# A minibinder for an ASCH domain-containing protein from Halorubrum

The surface this binder covers is a short helix, offering nonpolar, polar and charged side chains, together with a neighbouring acidic loop and residues near the end of the chain. It belongs to an ASCH domain-containing protein from Halorubrum, and a helical minibinder of 94 residues lies against it. All structures and outcomes here are computed, and none is confirmed by experiment.

Target sequence: MSSETPSLAFADEHVPRILSGQKTATIRLDLDSRIQLGRSVTFVDSERERFATAVVDDRGYERLAVLARQGVPGHKQYEQPADLVAEMHEYYPDRRVTGDTLADVLYWERESLWE

Starting binder: SAEEALRLMRNFIRRKIKKYAEKYGNPAYQAVLKSIERLLDADPSKREEIEREIARALEAAEALRGKVSEKASKELEILVEPASVFIDFLLANN

Predicted structure:
Amino acid sequence: MSSETPSLAFADEHVPRILSGQKTATIRLDLDSRIQLGRSVTFVDSERERFATAVVDDRGYERLAVLARQGVPGHKQYEQPADLVAEMHEYYPDRRVTGDTLADVLYWERESLWE
Amino acid sequence: SAEEALRLMRNFIRRKIKKYAEKYGNPAYQAVLKSIERLLDADPSKREEIEREIARALEAAEALRGKVSEKASKELEILVEPASVFIDFLLANN
């Protein structure tokens, strides 16, 4: 059983958006169960270099189609559910991904970020 | 704080600039990287000058399409967008 702070990787283009507060949420299919409300998570870039640590503000669980239609505060918006589904399938190519696929949504606050 | 966020963004972008400058030798590519690096130390009181410089960097990056590898071009485009976010944040907080 690892006691280490879990990490979460982001594409480099998202890093300044996270640090500026433009992005405060992420949608994942297999979010590490150790990432829980009030706990720390380490954010790493595409080279797995740490760029921030965040405190989890909330963790949600919902169907992709619902997330796309309702919108996720602090996250990129999608014109239609198929766009979110396609993007998720790119990250999880070995999975059947549809609008009914359940996903985790992780929220943090910009103010909680530190090195 | 906004100051801490700017420092972290500057550090991240500078690290990527160093990586790509060591990776790609094309002089026009190097010139775009240097232009982005200058923006990281921009004087926020000179908004018009900054806006002109970021626009020029975007133009120069686009002009490199087809003149460098697709990978090199993509990596440069990805770097310019983070620099634009940094500038927007810098100006909004000064």

The binder's first and fourth helices meet the target's helix around Pro16, and the first also reaches the loop bearing Asp45, Glu47 and Glu49. Every substitution is in the binder. Each trial is compared with the reference, the best design so far.

## Glu81Gln

Is Glu81Gln a stronger binder, a weaker binder, or no change?

Prediction: No change. In the fourth helix, Glu81 forms a salt bridge with the target's Arg17 but also sits near its like-charged Glu13. Neutral glutamine only brushes Arg17, so the lost attraction and the relieved repulsion may cancel. The starting design remains the reference.

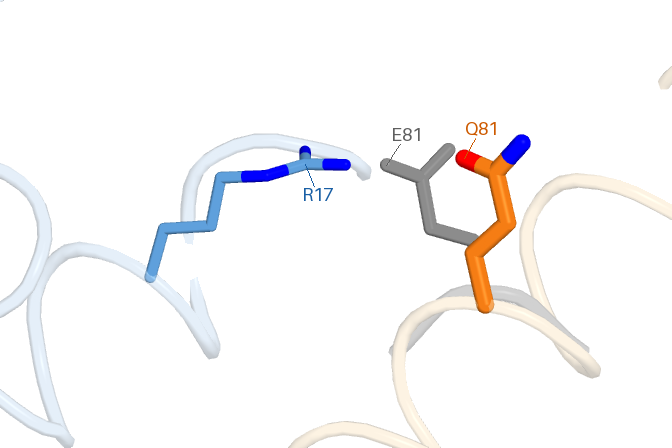
Glu81Gln is shown beside the target's Arg17, with the old side chain gray, the new one orange and target residues blue. Throughout, dashed lines are the polar contacts of just the one model drawn; the text goes by what most predictions agree on, which may be fewer bonds.

## Arg15Val

Before Arg15Val goes on the order sheet, does it hurt binding?

Prediction: Yes, binding suffers. Arg15 reaches from the first helix to pair with the target's Asp45 and Glu49. Valine makes no lasting contact, probably because it lacks the length and charge to engage this acidic loop. Arg15 stays.

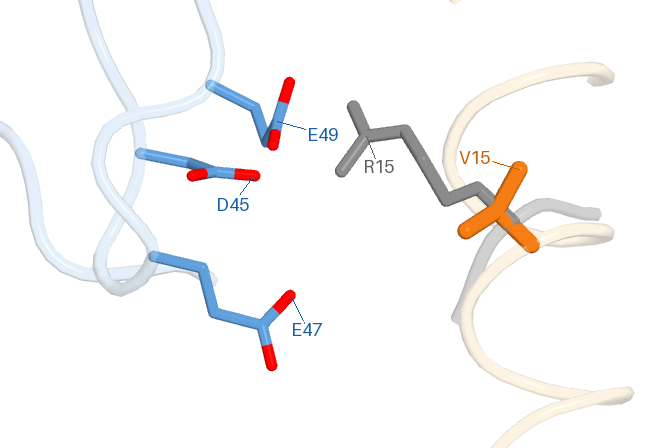
Arg15Val is shown with the target's Asp45, Glu47 and Glu49.

## Met9Ile/Phe12Lys/Phe89Gln

Should Met9Ile/Phe12Lys/Phe89Gln be considered a downgrade from the reference?

Prediction: Yes, a downgrade, and the variant cannot be placed reliably on the target. In the reference, Met9 rests on the target's Pro16, Leu19 and Ser20, Phe12 on Asp12, Val15, Pro16 and Asp45, and Phe89 on Ser20. Trading aromatic rings for polar groups plausibly erodes this packing, though no single substitution can be blamed. None is kept.

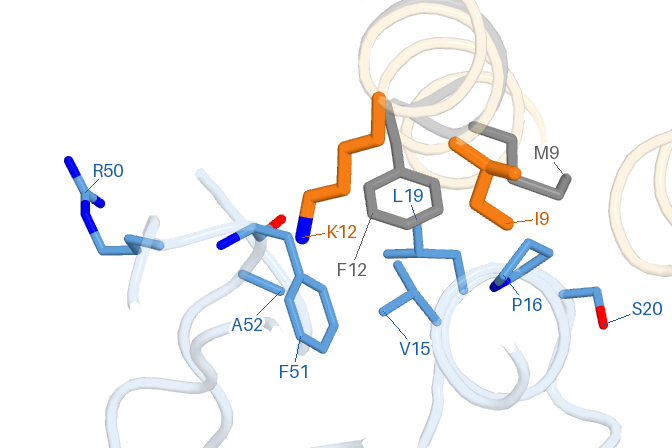
Phe12Lys and Met9Ile, laid onto the earlier design's pose, appear near the target's Val15, Pro16, Leu19 and Ser20.

## Arg7Ser/Phe12Met/Ile78Leu

Does Arg7Ser/Phe12Met/Ile78Leu cost us anything in binding?

Prediction: Yes, a great deal of binding is lost, and the binding position becomes uncertain. Serine cannot reproduce Arg7's salt bridge with the target's Glu115, and methionine lacks Phe12's broad ring. Ile78 only grazes the target's Asp12 and Glu13, so the first-helix changes are the likelier causes. The reference stands.

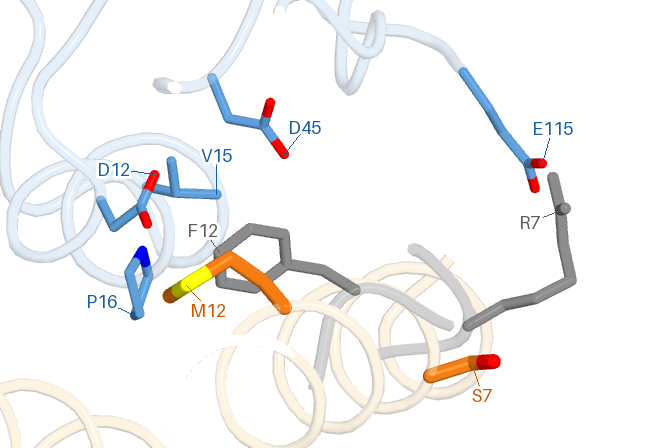
Phe12Met and Arg7Ser are shown with the target's Asp12, Val15, Pro16, Asp45 and Glu115.

## Lys23Arg/Leu58Lys/Ile78Ser

Is it true that Lys23Arg/Leu58Lys/Ile78Ser would impair recognition of the target?

Prediction: Not true; recognition would improve. Lys23 has no stable partner, whereas Arg23 forms a salt bridge with the target's Glu47, although the binder's Glu75 now lies near that same acid. Ser78 removes a greasy side chain from beside the target's Asp12 and Glu13, and position 58 stays off the interface. The new bridge is a plausible cause but is not tested alone. All three substitutions enter the reference.

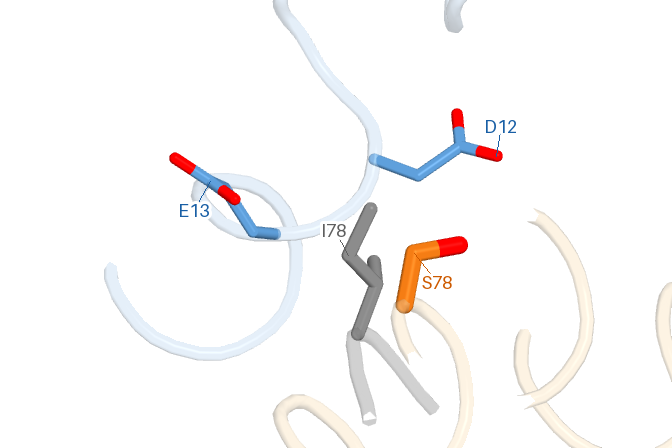
Ile78Ser is shown with the target's Asp12 and Glu13.

## Ala55Glu

Is Ala55Glu an improvement over the reference for binding?

Prediction: No, it is on par. Position 55 lies in the third helix, where neither alanine nor glutamate engages the target, so the added charge seems to matter little. Ala55 stays.

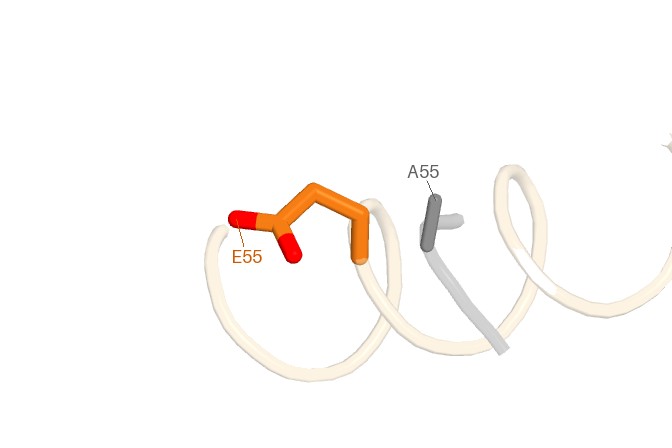
Ala55Glu is shown with no target residue close enough to draw.

## Ser1His

Which bin suits Ser1His: stronger binder, weaker binder, or no change?

Prediction: No change. Ser1, at the tip of the chain, just reaches the target's Arg110, and histidine makes no persistent contact. So light a touch probably contributes little. The reference is unchanged.

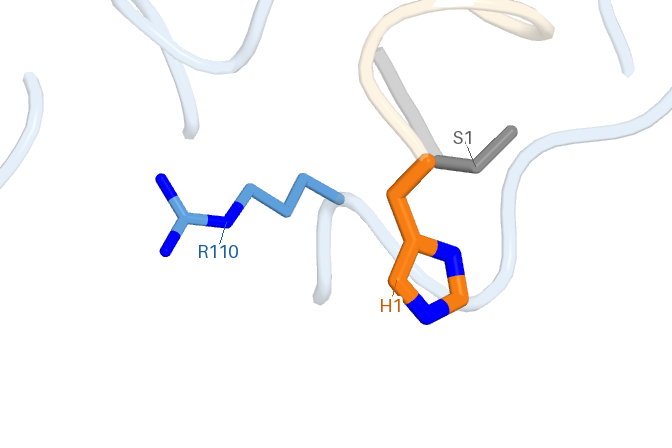
Ser1His is shown with the target's Arg110.

## Leu8Asn

Before we order Leu8Asn, does it hurt binding?

Prediction: Yes, binding suffers badly. Leu8, in the first helix, nestles against the target's Leu19 and Glu115, while asparagine touches only Leu19. A short polar amide likely gives up nonpolar packing without gaining a partner in return. Leu8 stays.

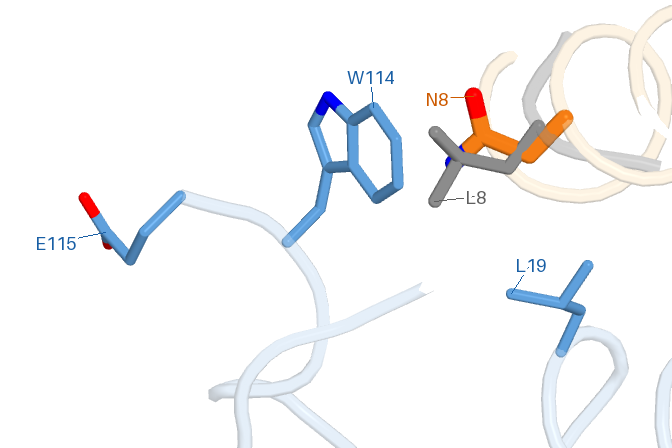
Leu8Asn is shown with the target's Leu19, Trp114 and Glu115.

## Lys16Tyr

Should we count Lys16Tyr as a downgrade from the reference?

Prediction: Yes, a steep downgrade, with no dependable bound arrangement. Lys16 extends from the first helix into salt bridges with the target's Asp12 and Asp45. Tyrosine is bulky and uncharged, which probably leaves those acids poorly compensated. Lys16 stays.

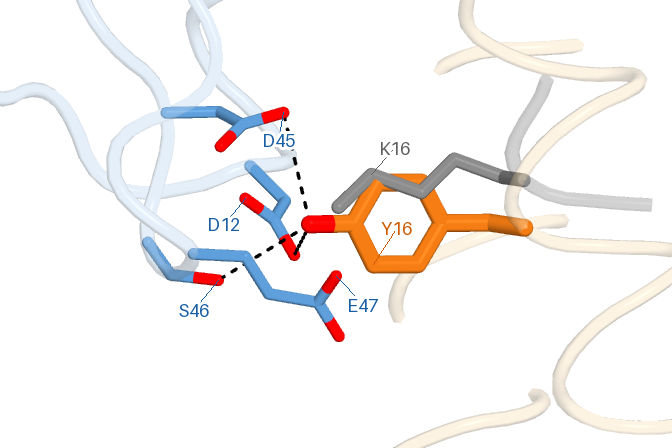
Lys16Tyr is shown with the target's Asp12, Asp45, Ser46 and Glu47.

## Phe89Trp

Does Phe89Trp cost us any binding?

Prediction: Yes, binding is lost. Phe89, late in the fourth helix, lies against the target's Ser20, and tryptophan keeps that contact while adding Gln22. The contacts do not explain the loss, though the larger ring may fit this polar edge less comfortably. Phe89 stays.

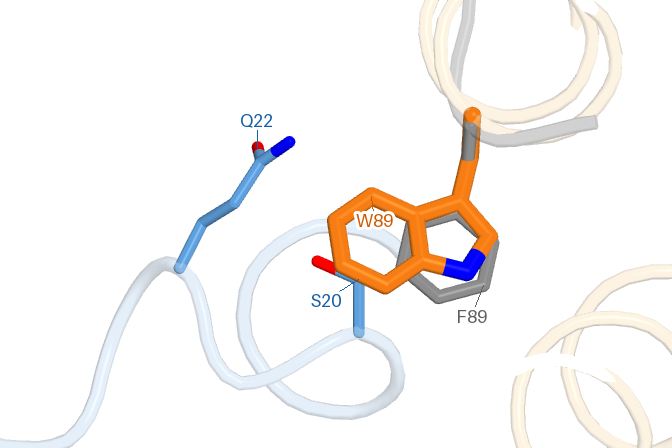
Phe89Trp is shown with the target's Ser20 and Gln22.

## Leu8Tyr/Met9His/Val85Tyr

True or not: would Leu8Tyr/Met9His/Val85Tyr impair recognition?

Prediction: True, recognition would be severely impaired, and no trustworthy pose emerges. In the reference, Leu8 and Met9 cover the target's Leu19, and Val85 sits on its Pro16 and Arg17. Rigid rings with polar groups may crowd this close-fitting patch, but their separate effects are unknown. The variant is set aside.

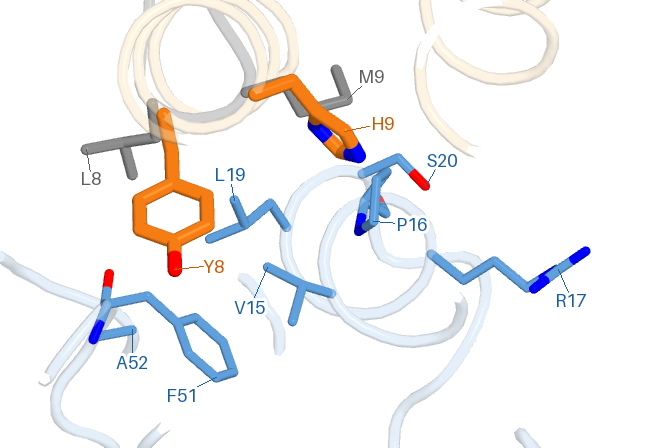
Leu8Tyr and Met9His, laid onto the earlier design's pose, appear near the target's Pro16, Arg17, Leu19 and Ser20.

## Ala5Trp

Does Ala5Trp improve on the reference for binding?

Prediction: No, it is a long step backward, and the binder's placement becomes doubtful. Ala5, early in the first helix, lightly touches the target's Leu19, Ser20 and Arg110. That suggests a gap wide enough for a methyl group and too narrow for an indole ring. Ala5 stays.

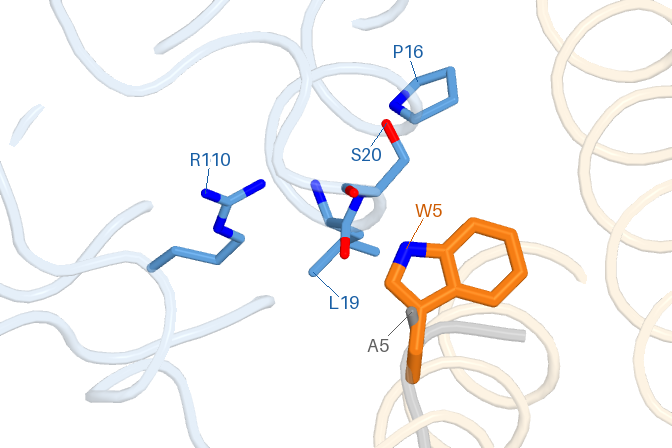
Ala5Trp is shown with the target's Pro16, Leu19, Ser20 and Arg110.

## Pro82Ala

Does Pro82Ala sort as a stronger binder, a weaker binder, or no change?

Prediction: Stronger binder. Pro82 presses against the target's Glu13 and Pro16. Alanine keeps only the Pro16 contact, but the binder's Ser78 gains a hydrogen bond to Glu13. Proline interrupts a helix's backbone hydrogen bonding, so removing it may let the fourth helix settle more favorably. Ala82 joins the reference.

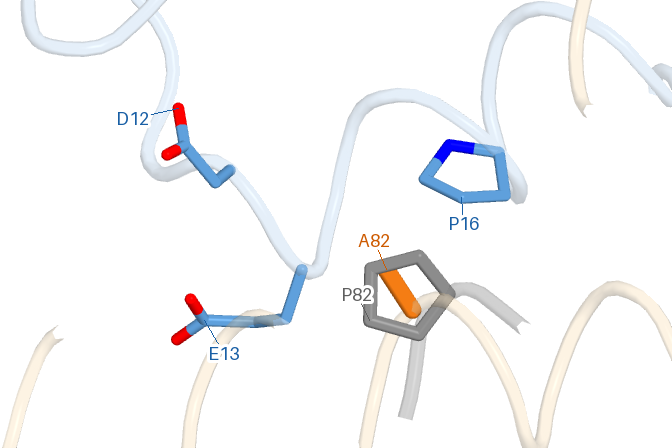
Pro82Ala is shown with the target's Asp12, Glu13 and Pro16.

## Ala2Val

Before Ala2Val is ordered, does it hurt binding?

Prediction: No, it actually helps. Neither alanine nor valine, here at the start of the first helix, holds a contact with the target, so the contacts leave the gain unexplained. Val2 is carried into the reference.

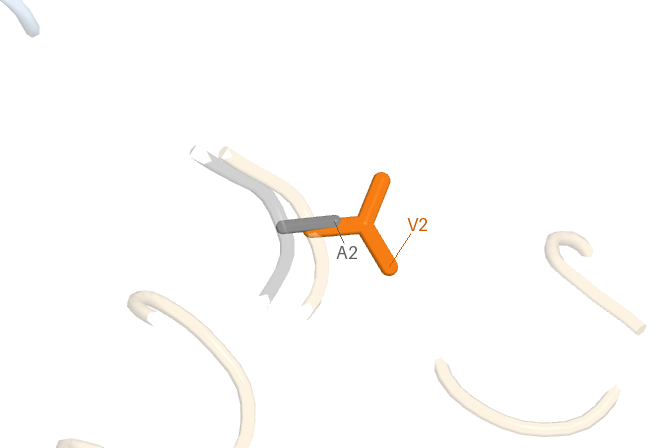
Ala2Val is shown with no target residue close enough to draw.

## Lys16Thr

Is Lys16Thr to be considered a downgrade from the reference?

Prediction: Yes, a large downgrade. Threonine loses Lys16's salt bridges with the target's Asp12 and Asp45, and the binder's Lys19 also lets go of Glu49. Since small threonine and bulky tyrosine both fare badly, the position appears to need a positive charge on a long side chain. Lys16 stays.

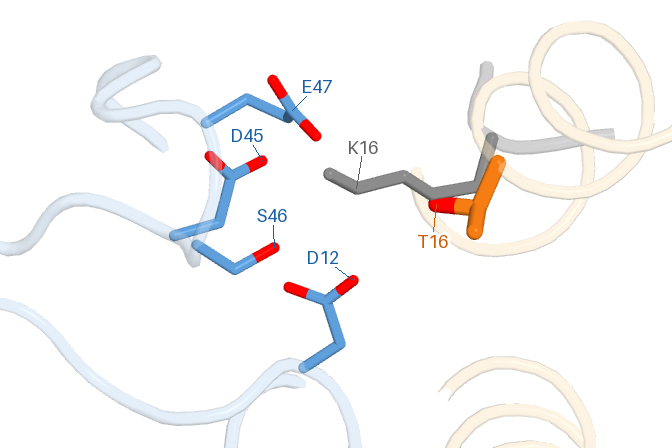
Lys16Thr is shown with the target's Asp12, Asp45, Ser46 and Glu47.

## Leu8Glu/Ala28Gly/Ala57Leu

Does Leu8Glu/Ala28Gly/Ala57Leu cost us anything in binding?

Prediction: No cost; binding holds. Glu8 gives up leucine's packing against the target's Glu115, but still rests on Leu19 and gains a salt bridge with Arg110. That pairing, which asparagine cannot make, may repay the loss. Positions 28 and 57, in the second and third helices, remain out of contact. The reference stands.

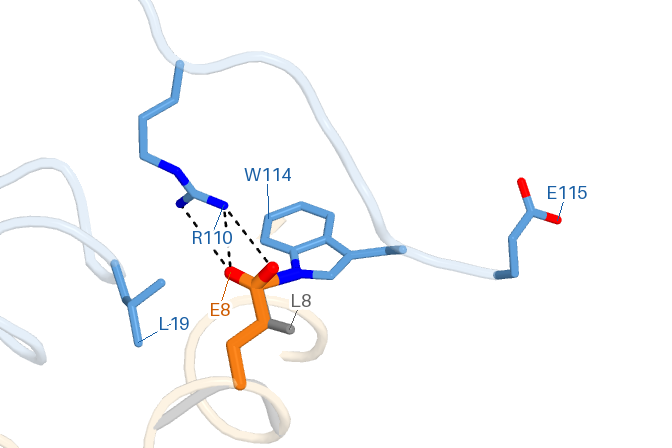
Leu8Glu is shown with the target's Leu19, Arg110, Trp114 and Glu115.

## Glu70Pro

Is it true that Glu70Pro would impair recognition?

Prediction: Not true; recognition stays steady. Neither residue engages the target. Position 70 is near the beginning of the fourth helix, where proline is generally easier to accommodate than in mid-helix. Glu70 is retained.

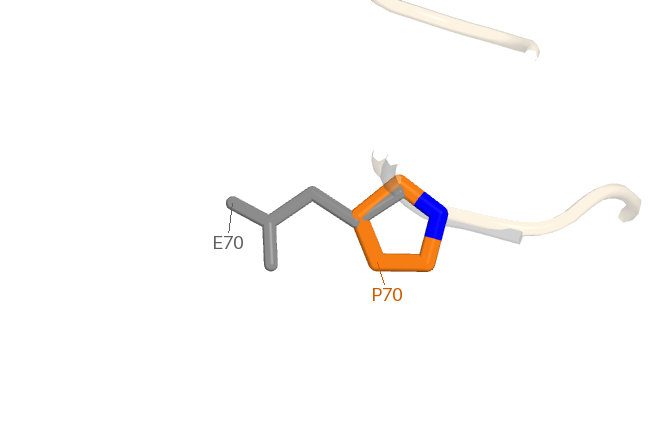
Glu70Pro is shown with no target residue close enough to draw.

## Leu8Glu/Lys19Val/Tyr20Leu

Is Leu8Glu/Lys19Val/Tyr20Leu an improvement over the reference for binding?

Prediction: No, it is on par. Glu8 again meets the target's Leu19 and Arg110, but lies near the like-charged Glu115, which the binder's Arg7 releases. Val19 loses lysine's salt bridges with the target's Glu47 and Glu49, and Leu20 loses tyrosine's hydrogen bond to Asp12. The binder's Lys16 gains a hydrogen bond to Ser46. Either the gains offset the losses or the lost contacts count for little. None of the substitutions is kept.

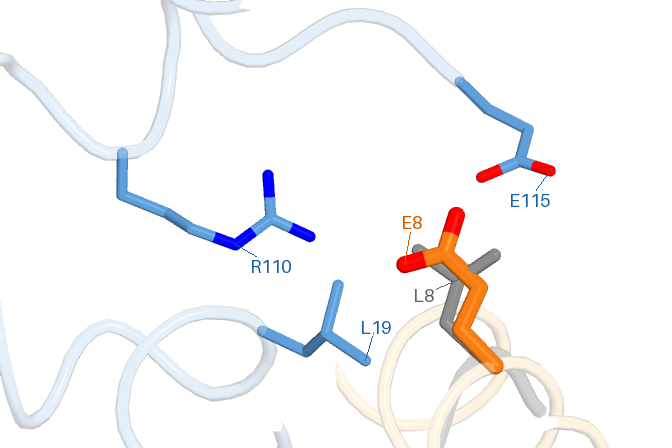
Leu8Glu is shown with the target's Leu19, Arg110 and Glu115.

## Phe12Trp/Asn26His/Glu70Pro

Where does Phe12Trp/Asn26His/Glu70Pro belong: stronger binder, weaker binder, or no change?

Prediction: Weaker binder. Trp12 keeps phenylalanine's packing on the target's Asp12, Val15 and Asp45 and adds a hydrogen bond to Asp45. However, the binder's Lys16 parts from Asp12, and its Ser78 from Glu13. Positions 26 and 70 stay out of contact and Glu70Pro alone is neutral, so the larger ring may be disturbing its neighbours, though Asn26His is not ruled out. The reference stands.

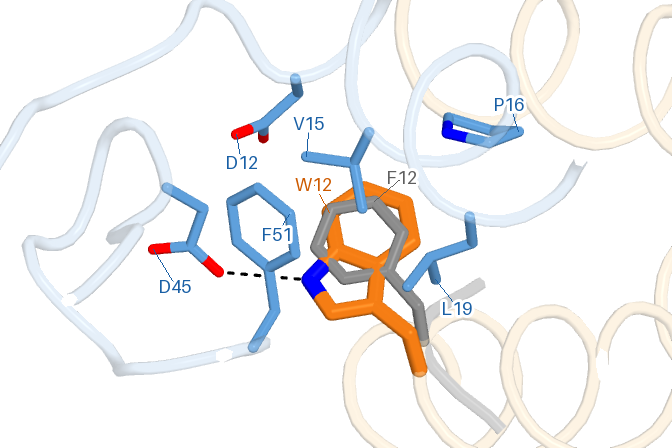
Phe12Trp is shown with the target's Asp12, Val15, Pro16, Leu19, Asp45 and Phe51.

## The resulting design

The best design carries Ala2Val/Lys23Arg/Leu58Lys/Ile78Ser/Pro82Ala. It is predicted to bind far better than the starting design, with a confidently modelled interface.

Final binder: SVEEALRLMRNFIRRKIKKYAERYGNPAYQAVLKSIERLLDADPSKREEIEREIARAKEAAEALRGKVSEKASKELESLVEAASVFIDFLLANN

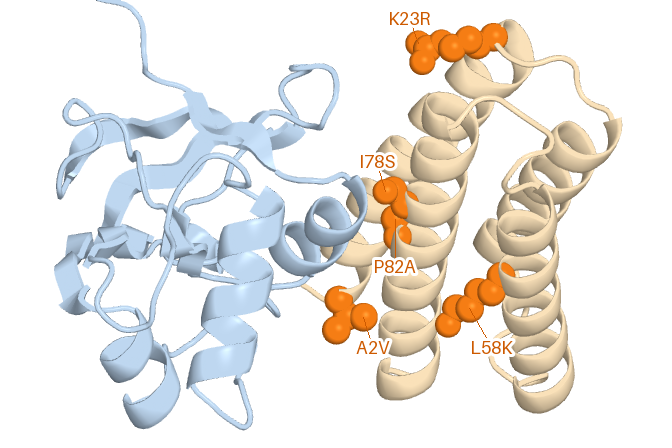
The whole final complex is shown with the target pale blue, the binder pale orange and side chains that differ from the start as orange spheres.

## What this target wants

The predictions favor long, positive side chains facing the target's Asp12 and acidic loop. The binder's Lys16 has the strongest support, followed by Arg15. Arg23 adds a bridge to Glu47 as part of a favorable combination, while Lys19 and Tyr20 appear more replaceable.

Over the target's Val15, Pro16, Leu19 and Ser20, the predictions favor closely fitted nonpolar residues: the binder's Leu8, Met9, Phe12, Val85 and Phe89, with small Ala5 alongside. The evidence for Met9, Phe12 and Val85 comes only from combined substitutions. Position 8 also tolerates glutamate in the combinations tried, probably by pairing with the target's Arg110. In the fourth helix, alanine is preferred to proline at 82, with Ser78 bonding to the target's Glu13. Val2 is favored for reasons the contacts do not reveal.

The changes to avoid, by these predictions, are removing the charge at 15 or 16, placing asparagine at 8, and introducing tryptophan at 5, 89 or probably 12, even where it adds contacts.